The target is an ankyrin from Tuberaceae, the truffle family, and the sequence here may be a single domain of it.

Target sequence: MGRIGALKILLERPDIDVNVENQKQESPLQHLLGKGDEATLRALLQDKRVDVNRPSKNGRAPIHEAIRRNRTIILGMLMEDSRINVNSVGHGGWAPLHLAIRMRNDKAFHMALEHPDINVNAQDESGQTPLHFAVRWEVAHMLVALVKRRDVKFDLTNIFGRTAFKYAVESGQVELAQLFPPDAGRV

The starting binder is a helical miniprotein of 63 residues: MREKIKHMLAVARLVYSGKPVTRENLEKALKYLKENIPKEEFEMYMSEREREELIKKVEELLK

Computed backbone of the complex, before any changes:
Amino acid sequence: MGRIGALKILLERPDIDVNVENQKQESPLQHLLGKGDEATLRALLQDKRVDVNRPSKNGRAPIHEAIRRNRTIILGMLMEDSRINVNSVGHGGWAPLHLAIRMRNDKAFHMALEHPDINVNAQDESGQTPLHFAVRWEVAHMLVALVKRRDVKFDLTNIFGRTAFKYAVESGQVELAQLFPPDAGRV
Amino acid sequence: MREKIKHMLAVARLVYSGKPVTRENLEKALKYLKENIPKEEFEMYMSEREREELIKKVEELLK
């Protein structure tokens, strides 16, 4: 326990920058996340000065990095933290639901979907929603989960003017198209 | 690379909404759309089918 004890002593200093980046331009949070050091990261999160949303040099917020690296326990710590922006966007304008679908990360997908502040209708830089992603990347079970949400919008279009349903039909994905409710996104 | 993709997306938004685009911007978008951009980067923004469709629409507007 020397590492966690040393961290706690350091954090007792009121004027330190707990977000100071190392030579790889990683905050302490990002570094511990990359190593998968759950115990030390849990201790770090006790400090309210920690910026839980601070992106790395590559523009990835901690929630995105946890999804990408499949750090499920760390993702849970972040999702439960009241400071978290669960709708942070990364490369391509991808929100956490987009990334979880693209990576086929079931646990991250459901953890994000169950979060009370999640935007199930986030549009990336191409106007694509999580529904579009589930169709494009052919993830039927995630599509089923999304269409059951009372707050999902079927009429949002990407920059090519297509709803997720139209995208499925025009892409020849008949089986996925059939998972949509009647008249949903058929404009 | 990112500037090229942003230009292609901006042109796509205008073309698919039926709004006018200058010949210069259409020609620049066509050049970028036909460049050998790595699939991994390009597919973040549009499918290959959408890319080919945009190329055709831009070529038609340039005639």
């Amino acid at each position: 326990m020397g590492r966690i004890g040393a961290l706690k002593i350091l954090l007792e200093r009121p004027d330190i920058d707990v977000n100071v980046e190392n030579q790889k331009q990683e905050s302490p949070l990002q570094h511990l996340l990359g190593k998968g050091d759950e115990a030390t990261l849990r201790a770090l999160l006790q400090d309210k000065r920690v910026d839980v949303n601070r992106p790395s040099k590559n523009g990835r917020a901690p929630i995105h990095e946890a999804i990408r690296r499949n750090r499920t326990i760390i993702l849970g710590m972040l999702m439960e933290d009241s400071r978290i922006n669960v709708n942070s966007v990364g490369h391509g304008g991808w929100a956490p639901l987009h990334l979880a679908i693209r990576m086929r990360n079931d646990k991250a997908f459901h953890m994000a979907l169950e979060h009370p502040d999640i935007n199930v209708n986030a549009q990336d830089e191409s106007g694509q929603t999580p529904l579009h992603f589930a169709v494009r990347w052919e993830v039927a079970h995630m599509l089923v989960a999304l269409v059951k949400r009372r707050d999902v919008k079927f009429d949002l279009t990407n920059i090519f003017g297509r709803t997720a349903f139209k995208y499925a039909v025009e892409s020849g994905q008949v089986e996925l198209a059939q998972l949509f409710p009647p008249d949903a996104g058929r404009v | 690379m990112r500037e090229k993709i942003k230009h292609m997306l901006a042109v796509a938004r205008l073309v698919y909404s039926g709004k006018p685009v200058t010949r210069e911007n259409l020609e620049k978008a066509l050049k970028y759309l036909k460049e050998n951009i790595p699939k991994e980067e390009f597919e973040m923004y549009m499918s290959e089918r959408e890319r080919e469709e945009l190329i055709k629409k831009v070529e038609e507007l340039l005639k």

The site combines target loops, carrying His91, Trp94, Glu125, Ile159, Phe160 and Arg162, with helices carrying Arg136, Tyr167 and Glu170. Below, residues numbered above 63 are the target's, and the rest are the binder's. All structures and binding changes are computed, and none has been confirmed by measurement. Each design adds swaps to the template, the best design so far.

## Design 1: Glu50Leu

If the template acquires Glu50Leu, which way does binding move?

Prediction: Probably nowhere. Glu50, in the binder's fourth helix, rests against the target's Phe160, and leucine does the same. Trading charge for a hydrophobic side chain brings no evident gain, so the template stands.

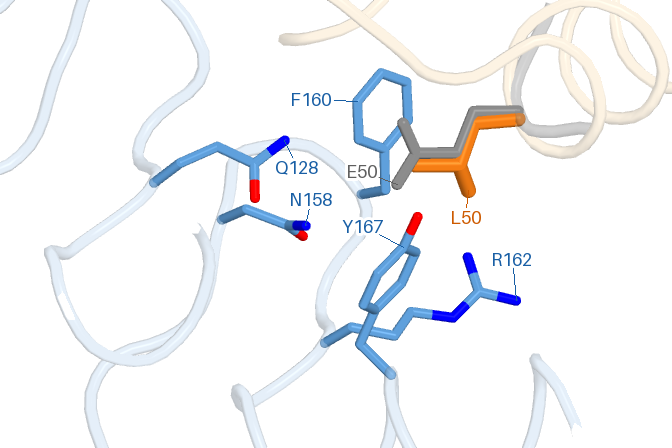
Glu50Leu near Phe160 and Arg162, with the old side chain gray, the new one orange and target residues blue. The close-ups each come from a single predicted structure, whose polar contacts are dashed; the text goes by what most predictions agree on, which may be fewer bonds.

## Design 2: Glu43Tyr + Glu50Trp

Does Glu43Tyr + Glu50Trp strengthen or weaken binding?

Prediction: It weakens it greatly. Tyr43, in helix 3, keeps the backbone hydrogen bond to Arg136 and adds packing on Trp137. Trp50 spreads across Phe160, Arg162 and Tyr167, and Arg49 gains a salt bridge to Glu170. However, Met46 loses its backbone hydrogen bond to Arg136. The large rings may displace the binder's loop, though neither swap can be blamed individually.

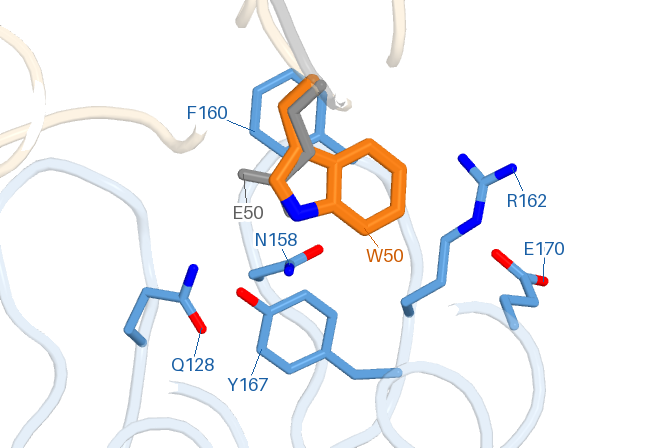
Glu50Trp with the target's Phe160, Arg162 and Tyr167.

## Design 3: Glu50Ser

Suppose we introduce Glu50Ser. What happens to binding?

Prediction: It drops sharply. Serine still touches Phe160, so the contacts alone do not explain the loss. Perhaps it is too short to cover the ring as glutamate and leucine do.

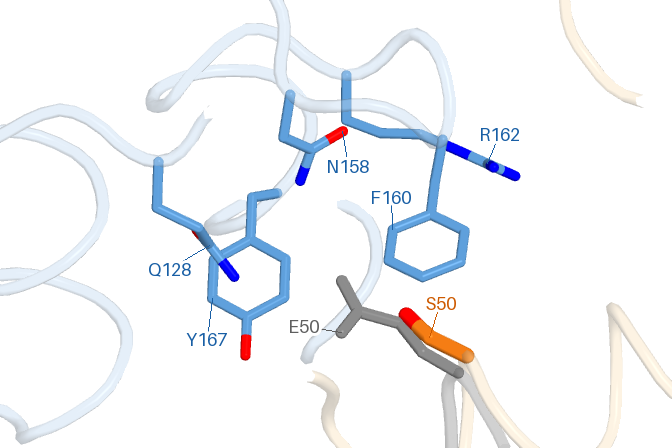
Glu50Ser beside the target's Phe160 and Arg162.

## Design 4: Met44Thr

Where would Met44Thr move binding?

Prediction: Upward, most likely. Met44, in helix 3, lies against His91 and Trp94, while threonine keeps only Trp94. A compact side chain may sit more easily against these target loops than a long, flexible one. This design becomes the template.

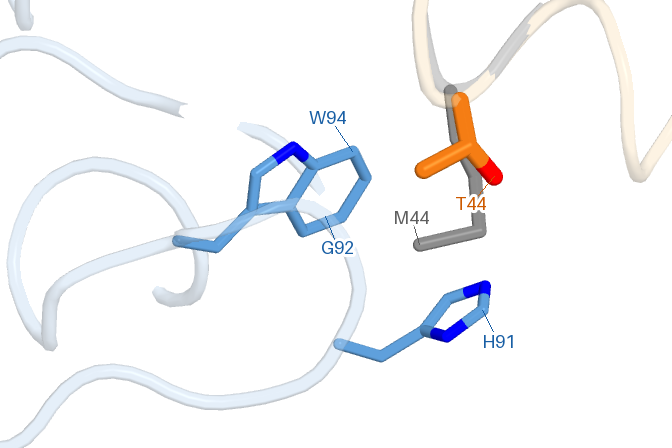
Met44Thr near the target's His91, Gly92 and Trp94.

## Design 5: Arg49Tyr + Glu53Lys

Is binding stronger or weaker with Arg49Tyr + Glu53Lys?

Prediction: Weaker. In helix 4, Arg49 only grazes Glu170 and Ser171, whereas tyrosine packs against Glu170 and hydrogen bonds to its backbone. Lys53, though, gives up the salt bridge from Glu53 to Arg162. Losing that charge pair plausibly outweighs the tyrosine's gains, but the swaps are not tested separately.

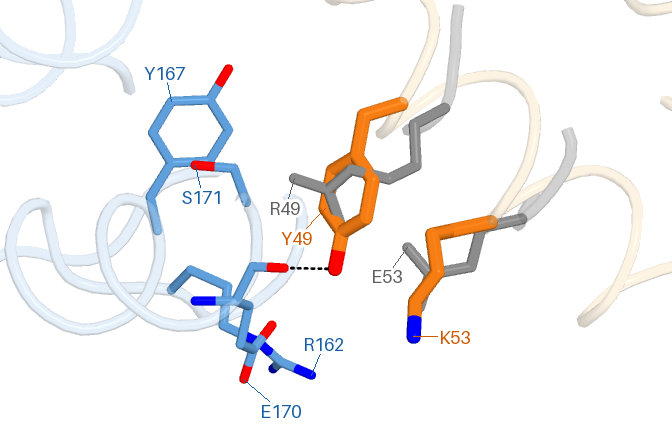
Arg49Tyr + Glu53Lys with the target's Arg162, Glu170 and Ser171.

## Design 6: Glu50Ile

What happens to binding if we make Glu50Ile?

Prediction: It falls steeply. Where glutamate lay against Phe160, isoleucine leaves the binder without a reliable placement. Branching close to the backbone may suit this helix poorly, but there are no dependable contacts to check.

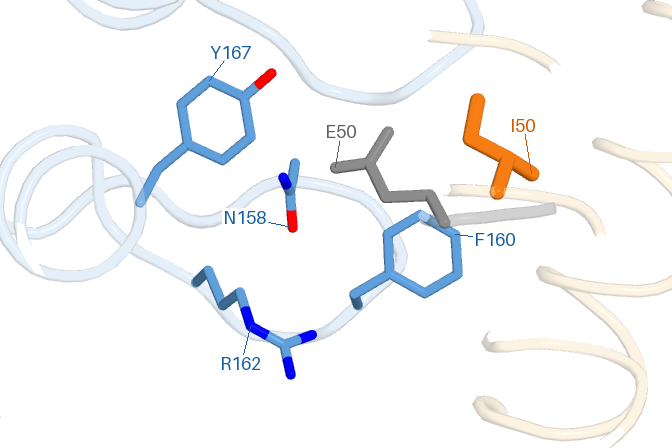
Glu50Ile near the target's Asn158, Phe160 and Arg162.

## Design 7: Glu50Leu with Thr44

If the present template, carrying Thr44, takes Glu50Leu, which way does binding go?

Prediction: Far downward, most likely. The packing on Phe160 gives way to an uncertain binding arrangement. The same swap was neutral alongside Met44, so tolerance seems to depend on the rest of the binder, for reasons the contacts do not reveal. Glu50 stays.

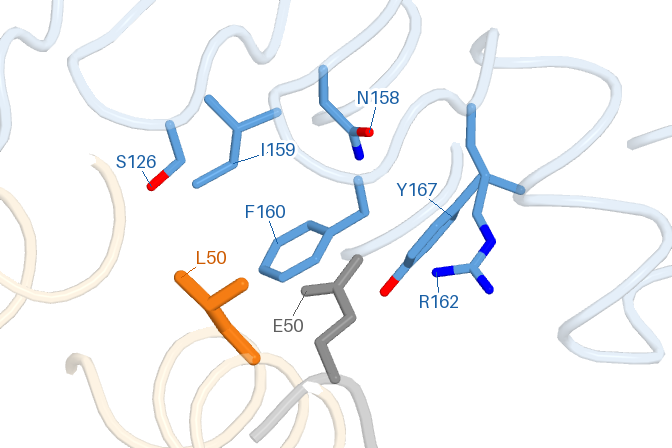
Glu50Leu laid onto the earlier design's pose, near Phe160 and Arg162.

## Design 8: Ser47Asp

Does Ser47Asp strengthen or weaken binding?

Prediction: It strengthens it. Ser47, in the loop between helices 3 and 4, hardly reaches Arg136 and Tyr167. Aspartate forms a hydrogen bond with Tyr167. A carboxylate is a good acceptor for a tyrosine hydroxyl, and the positive Arg136 nearby may also favor it. Asp47 joins the template.

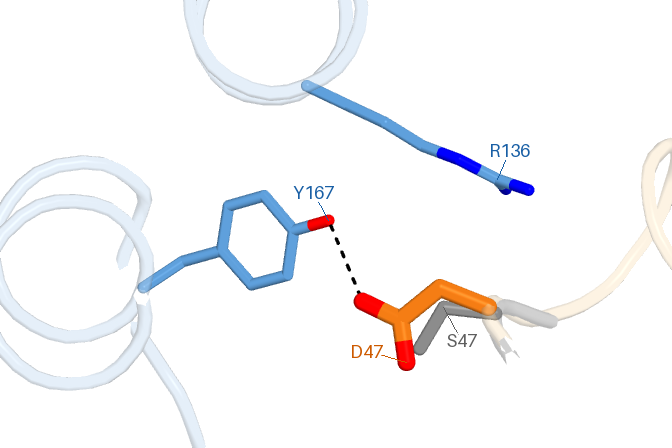
Ser47Asp with the target's Arg136 and Tyr167.

## Design 9: Lys28Arg

Say we introduce Lys28Arg. What does binding do?

Prediction: It stays put. Position 28, in helix 2, makes no lasting contact with the target as either residue, and its positive charge is preserved. The template keeps lysine.

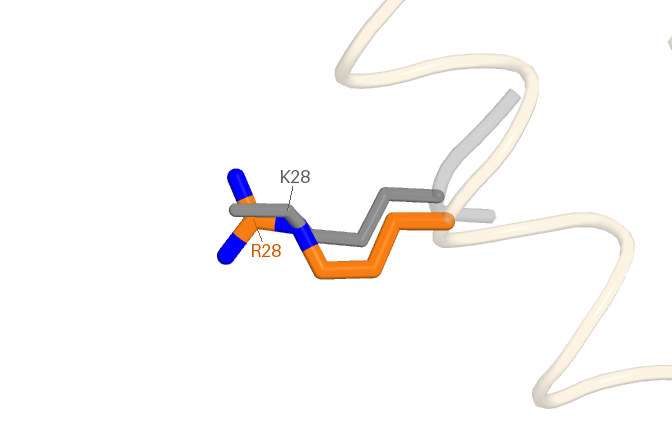
Lys28Arg, with no target residue close enough to draw.

## Design 10: Lys6Leu + Phe42Met

In which direction would Lys6Leu + Phe42Met shift binding?

Prediction: Upward, most likely. Neither position 6 in helix 1 nor position 42 in helix 3 holds a steady target contact, before or after. Elsewhere, Arg49 gains a salt bridge to Glu170. The swaps may adjust how the binder's helices settle together, although their separate roles are unknown. Both enter the template.

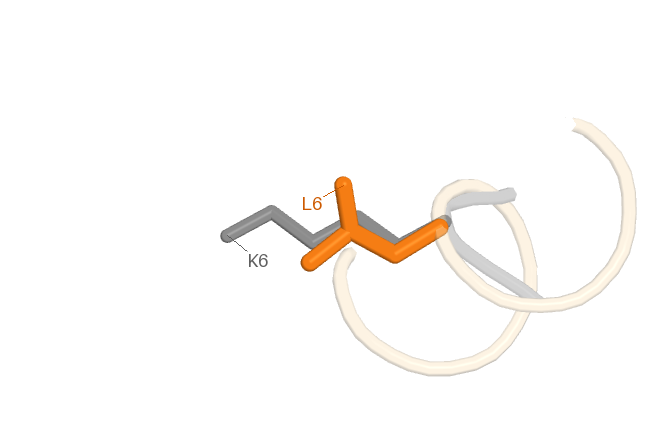
Lys6Leu, with no target residue near enough to show.

## Design 11: Tyr16Ile + Glu50Ile

Should we expect stronger or weaker binding from Tyr16Ile + Glu50Ile?

Prediction: Much weaker. Ile16, in helix 1, retains tyrosine's packing on Ile159 and Phe160, and Ile50 extends to Gln128, Asn158 and Ile159. Thr44 and Asp47 also gain contacts. Yet Arg13 leaves Ile159, Met46 leaves Phe160, and Glu41 loses its hydrogen bond to His91. The interface seems to rearrange at the expense of established contacts. Ile50 has already fared badly alone, so the effect of Ile16 is unclear.

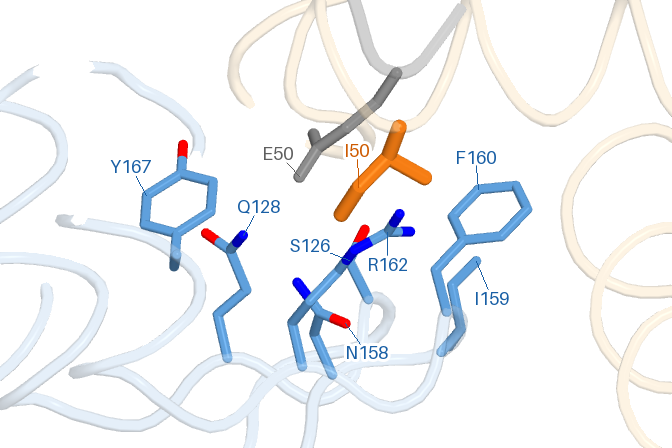
Glu50Ile among the target's Gln128, Asn158, Ile159 and Phe160.

## Design 12: Arg13Ile + Glu50Phe

What becomes of binding when we introduce Arg13Ile + Glu50Phe?

Prediction: It decreases sharply. Arg13, in helix 1, hydrogen bonds to the backbone of Glu125 and leans on Ile159, while Glu50 meets Phe160. The variant has no trustworthy docked position. Isoleucine's side chain cannot donate that hydrogen bond, and phenylalanine may crowd Phe160, so either swap could be responsible.

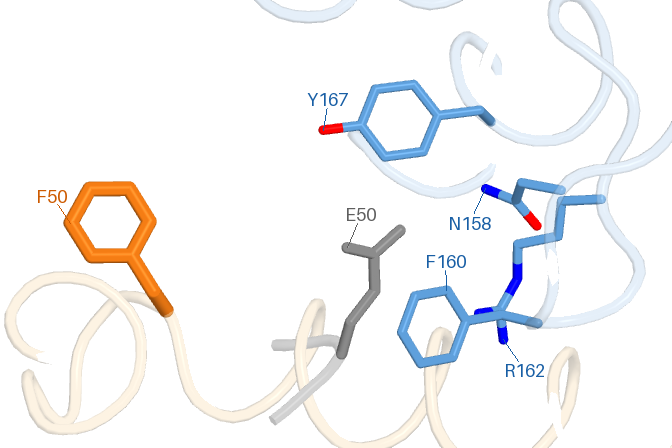
Glu50Phe laid onto the earlier design's pose, near Phe160 and Tyr167.

## Design 13: Thr44Met + Asp47Thr

If the template acquires Thr44Met + Asp47Thr, where does binding go?

Prediction: Probably a long way down. Met44 keeps Trp94 and adds a backbone hydrogen bond to Gln128, while Thr47 merely rests on Tyr167 without aspartate's hydrogen bond. Arg49 picks up packing on Glu170 and Glu50 bonds to Asn158, but Glu41 lets go of His91. The loss fits the earlier gains from Thr44 and Asp47, both removed here.

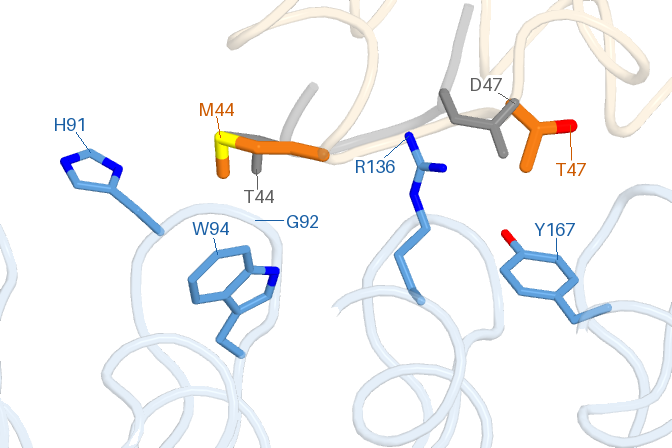
Thr44Met + Asp47Thr with the target's His91, Trp94 and Tyr167.

## Design 14: Ala12Met + Met46Trp

Does Ala12Met + Met46Trp strengthen or weaken binding?

Prediction: It weakens it severely. Ala12, in helix 1, just brushes Ile159. Met46, in the loop, packs against Phe160 and bonds through its backbone to Arg136. With both enlarged, no convincing complex emerges, perhaps because one or both positions lack room.

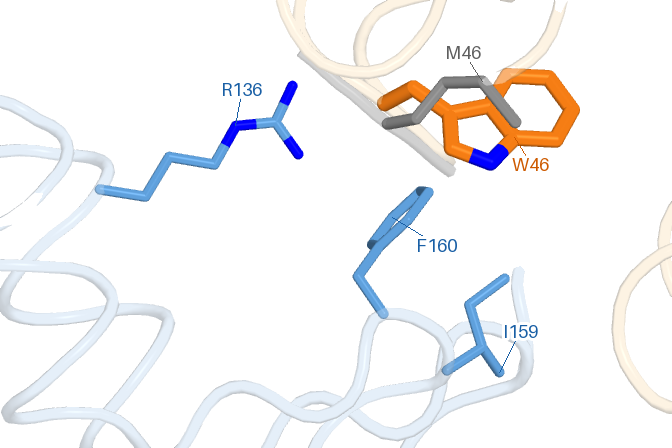
Met46Trp near the target's Arg136, Ile159 and Phe160.

## Design 15: Tyr16Phe

Suppose we make Tyr16Phe. What happens to binding?

Prediction: It holds about level. Phenylalanine stays on Phe160 but loses Ile159, suggesting that the hydroxyl is dispensable. Arg49 moves away from the like-charged Arg162 and also loses its salt bridge to Glu170, changes that may offset each other. The template keeps tyrosine.

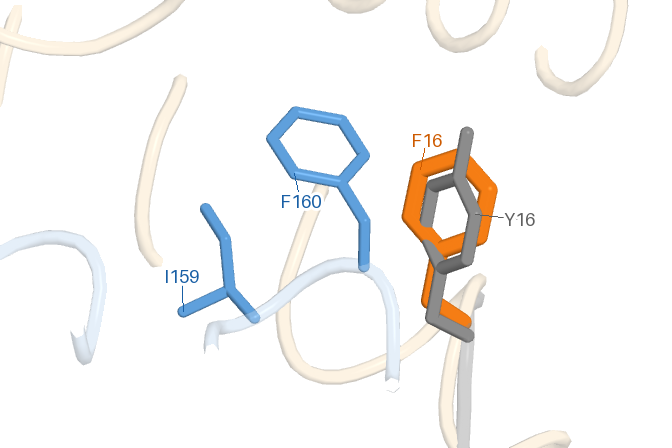
Tyr16Phe beside the target's Ile159 and Phe160.

## Design 16: Leu9Asp

Which way would Leu9Asp move binding?

Prediction: Steeply downward, most likely. Leu9, in helix 1, lies against Glu125, and with aspartate the binder finds no dependable position. The swap removes hydrophobic surface and brings a negative charge toward another, and either could be costly.

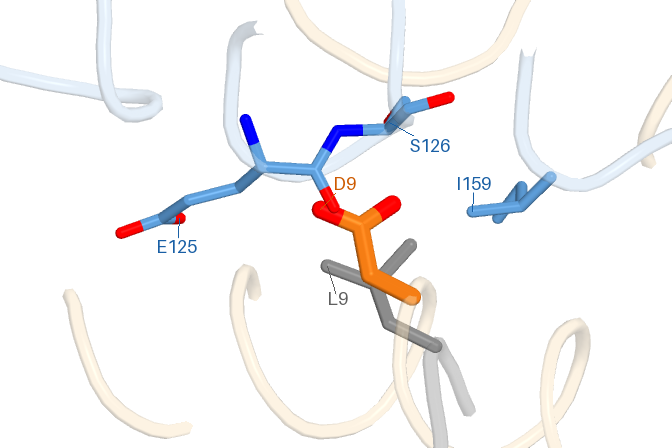
Leu9Asp laid onto the earlier design's pose, near Glu125, Ser126 and Ile159.

## Design 17: Leu9Val + Ala12Lys

Is binding stronger or weaker with Leu9Val + Ala12Lys?

Prediction: Far weaker. Again the binder's placement is uncertain. Valine may be too short to reach Glu125 as leucine does, and lysine puts a long, charged side chain where alanine sat close to the hydrophobic Ile159. Their effects cannot be separated.

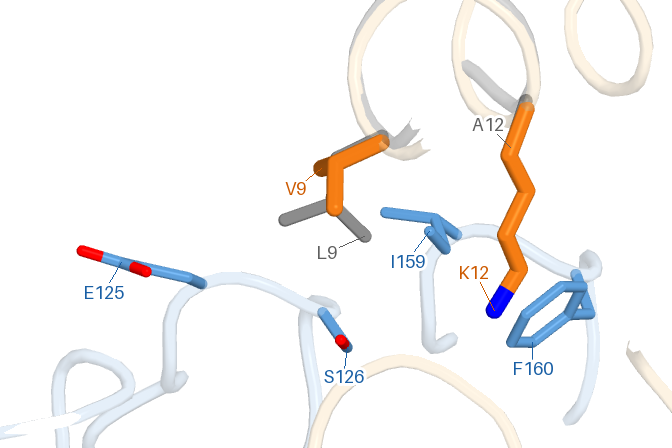
Leu9Val + Ala12Lys laid onto the earlier design's pose, near Glu125 and Ile159.

## Design 18: Glu41Asn

If we introduce Glu41Asn, what happens to binding?

Prediction: It decreases. Glu41, in helix 3, hydrogen bonds to His91, whereas asparagine makes no stable target contact. Being shorter and uncharged, it probably cannot hold the histidine. The template is unchanged.

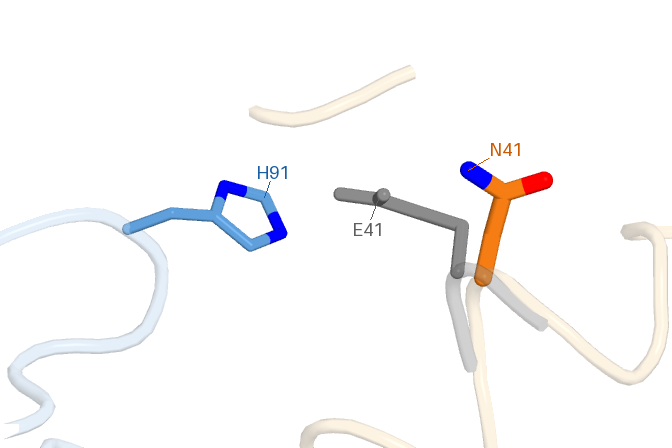
Glu41Asn near the target's His91.

## What the target wants

The best design overall is design 10, carrying Lys6Leu + Phe42Met + Met44Thr + Ser47Asp. It is predicted to bind far better than the start, with a confidently modelled interface.

Final sequence: MREKILHMLAVARLVYSGKPVTRENLEKALKYLKENIPKEEMETYMDEREREELIKKVEELLK

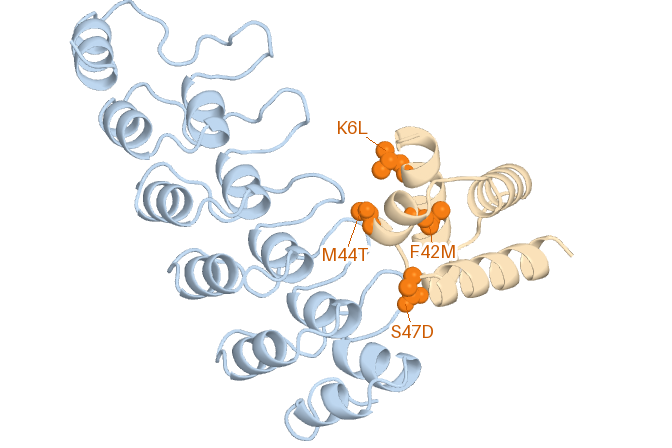
The final complex, with the target pale blue, the binder pale orange and side chains that differ from the start as orange spheres.

The predictions favor a binder that surrounds the target's Ile159 and Phe160 with Arg13, an aromatic ring at 16, Met46 and Glu50. Leu9 lies against Glu125, which also pairs with Arg2. Backbone hydrogen bonds from binder positions 43 and 46 to Arg136, and from 45 to Ser126, hold the middle of the interface.

Around this center, they favor compact threonine at 44 against Trp94, and acidic side chains facing hydrogen bond donors: Glu41 at His91, Asp47 at Tyr167 and, less directly tested, Glu53 at Arg162. Leu6 and Met42 are favored as a pair, away from the interface.

The predictions argue against replacing Glu50, where no alternative helps, and against shortening Leu9 or Glu41. Extra bulk at 12, 43 or 46 looks risky, though it is only tried in combination. New contacts also deserve caution, since several designs gain them while losing established ones and are predicted to bind worse.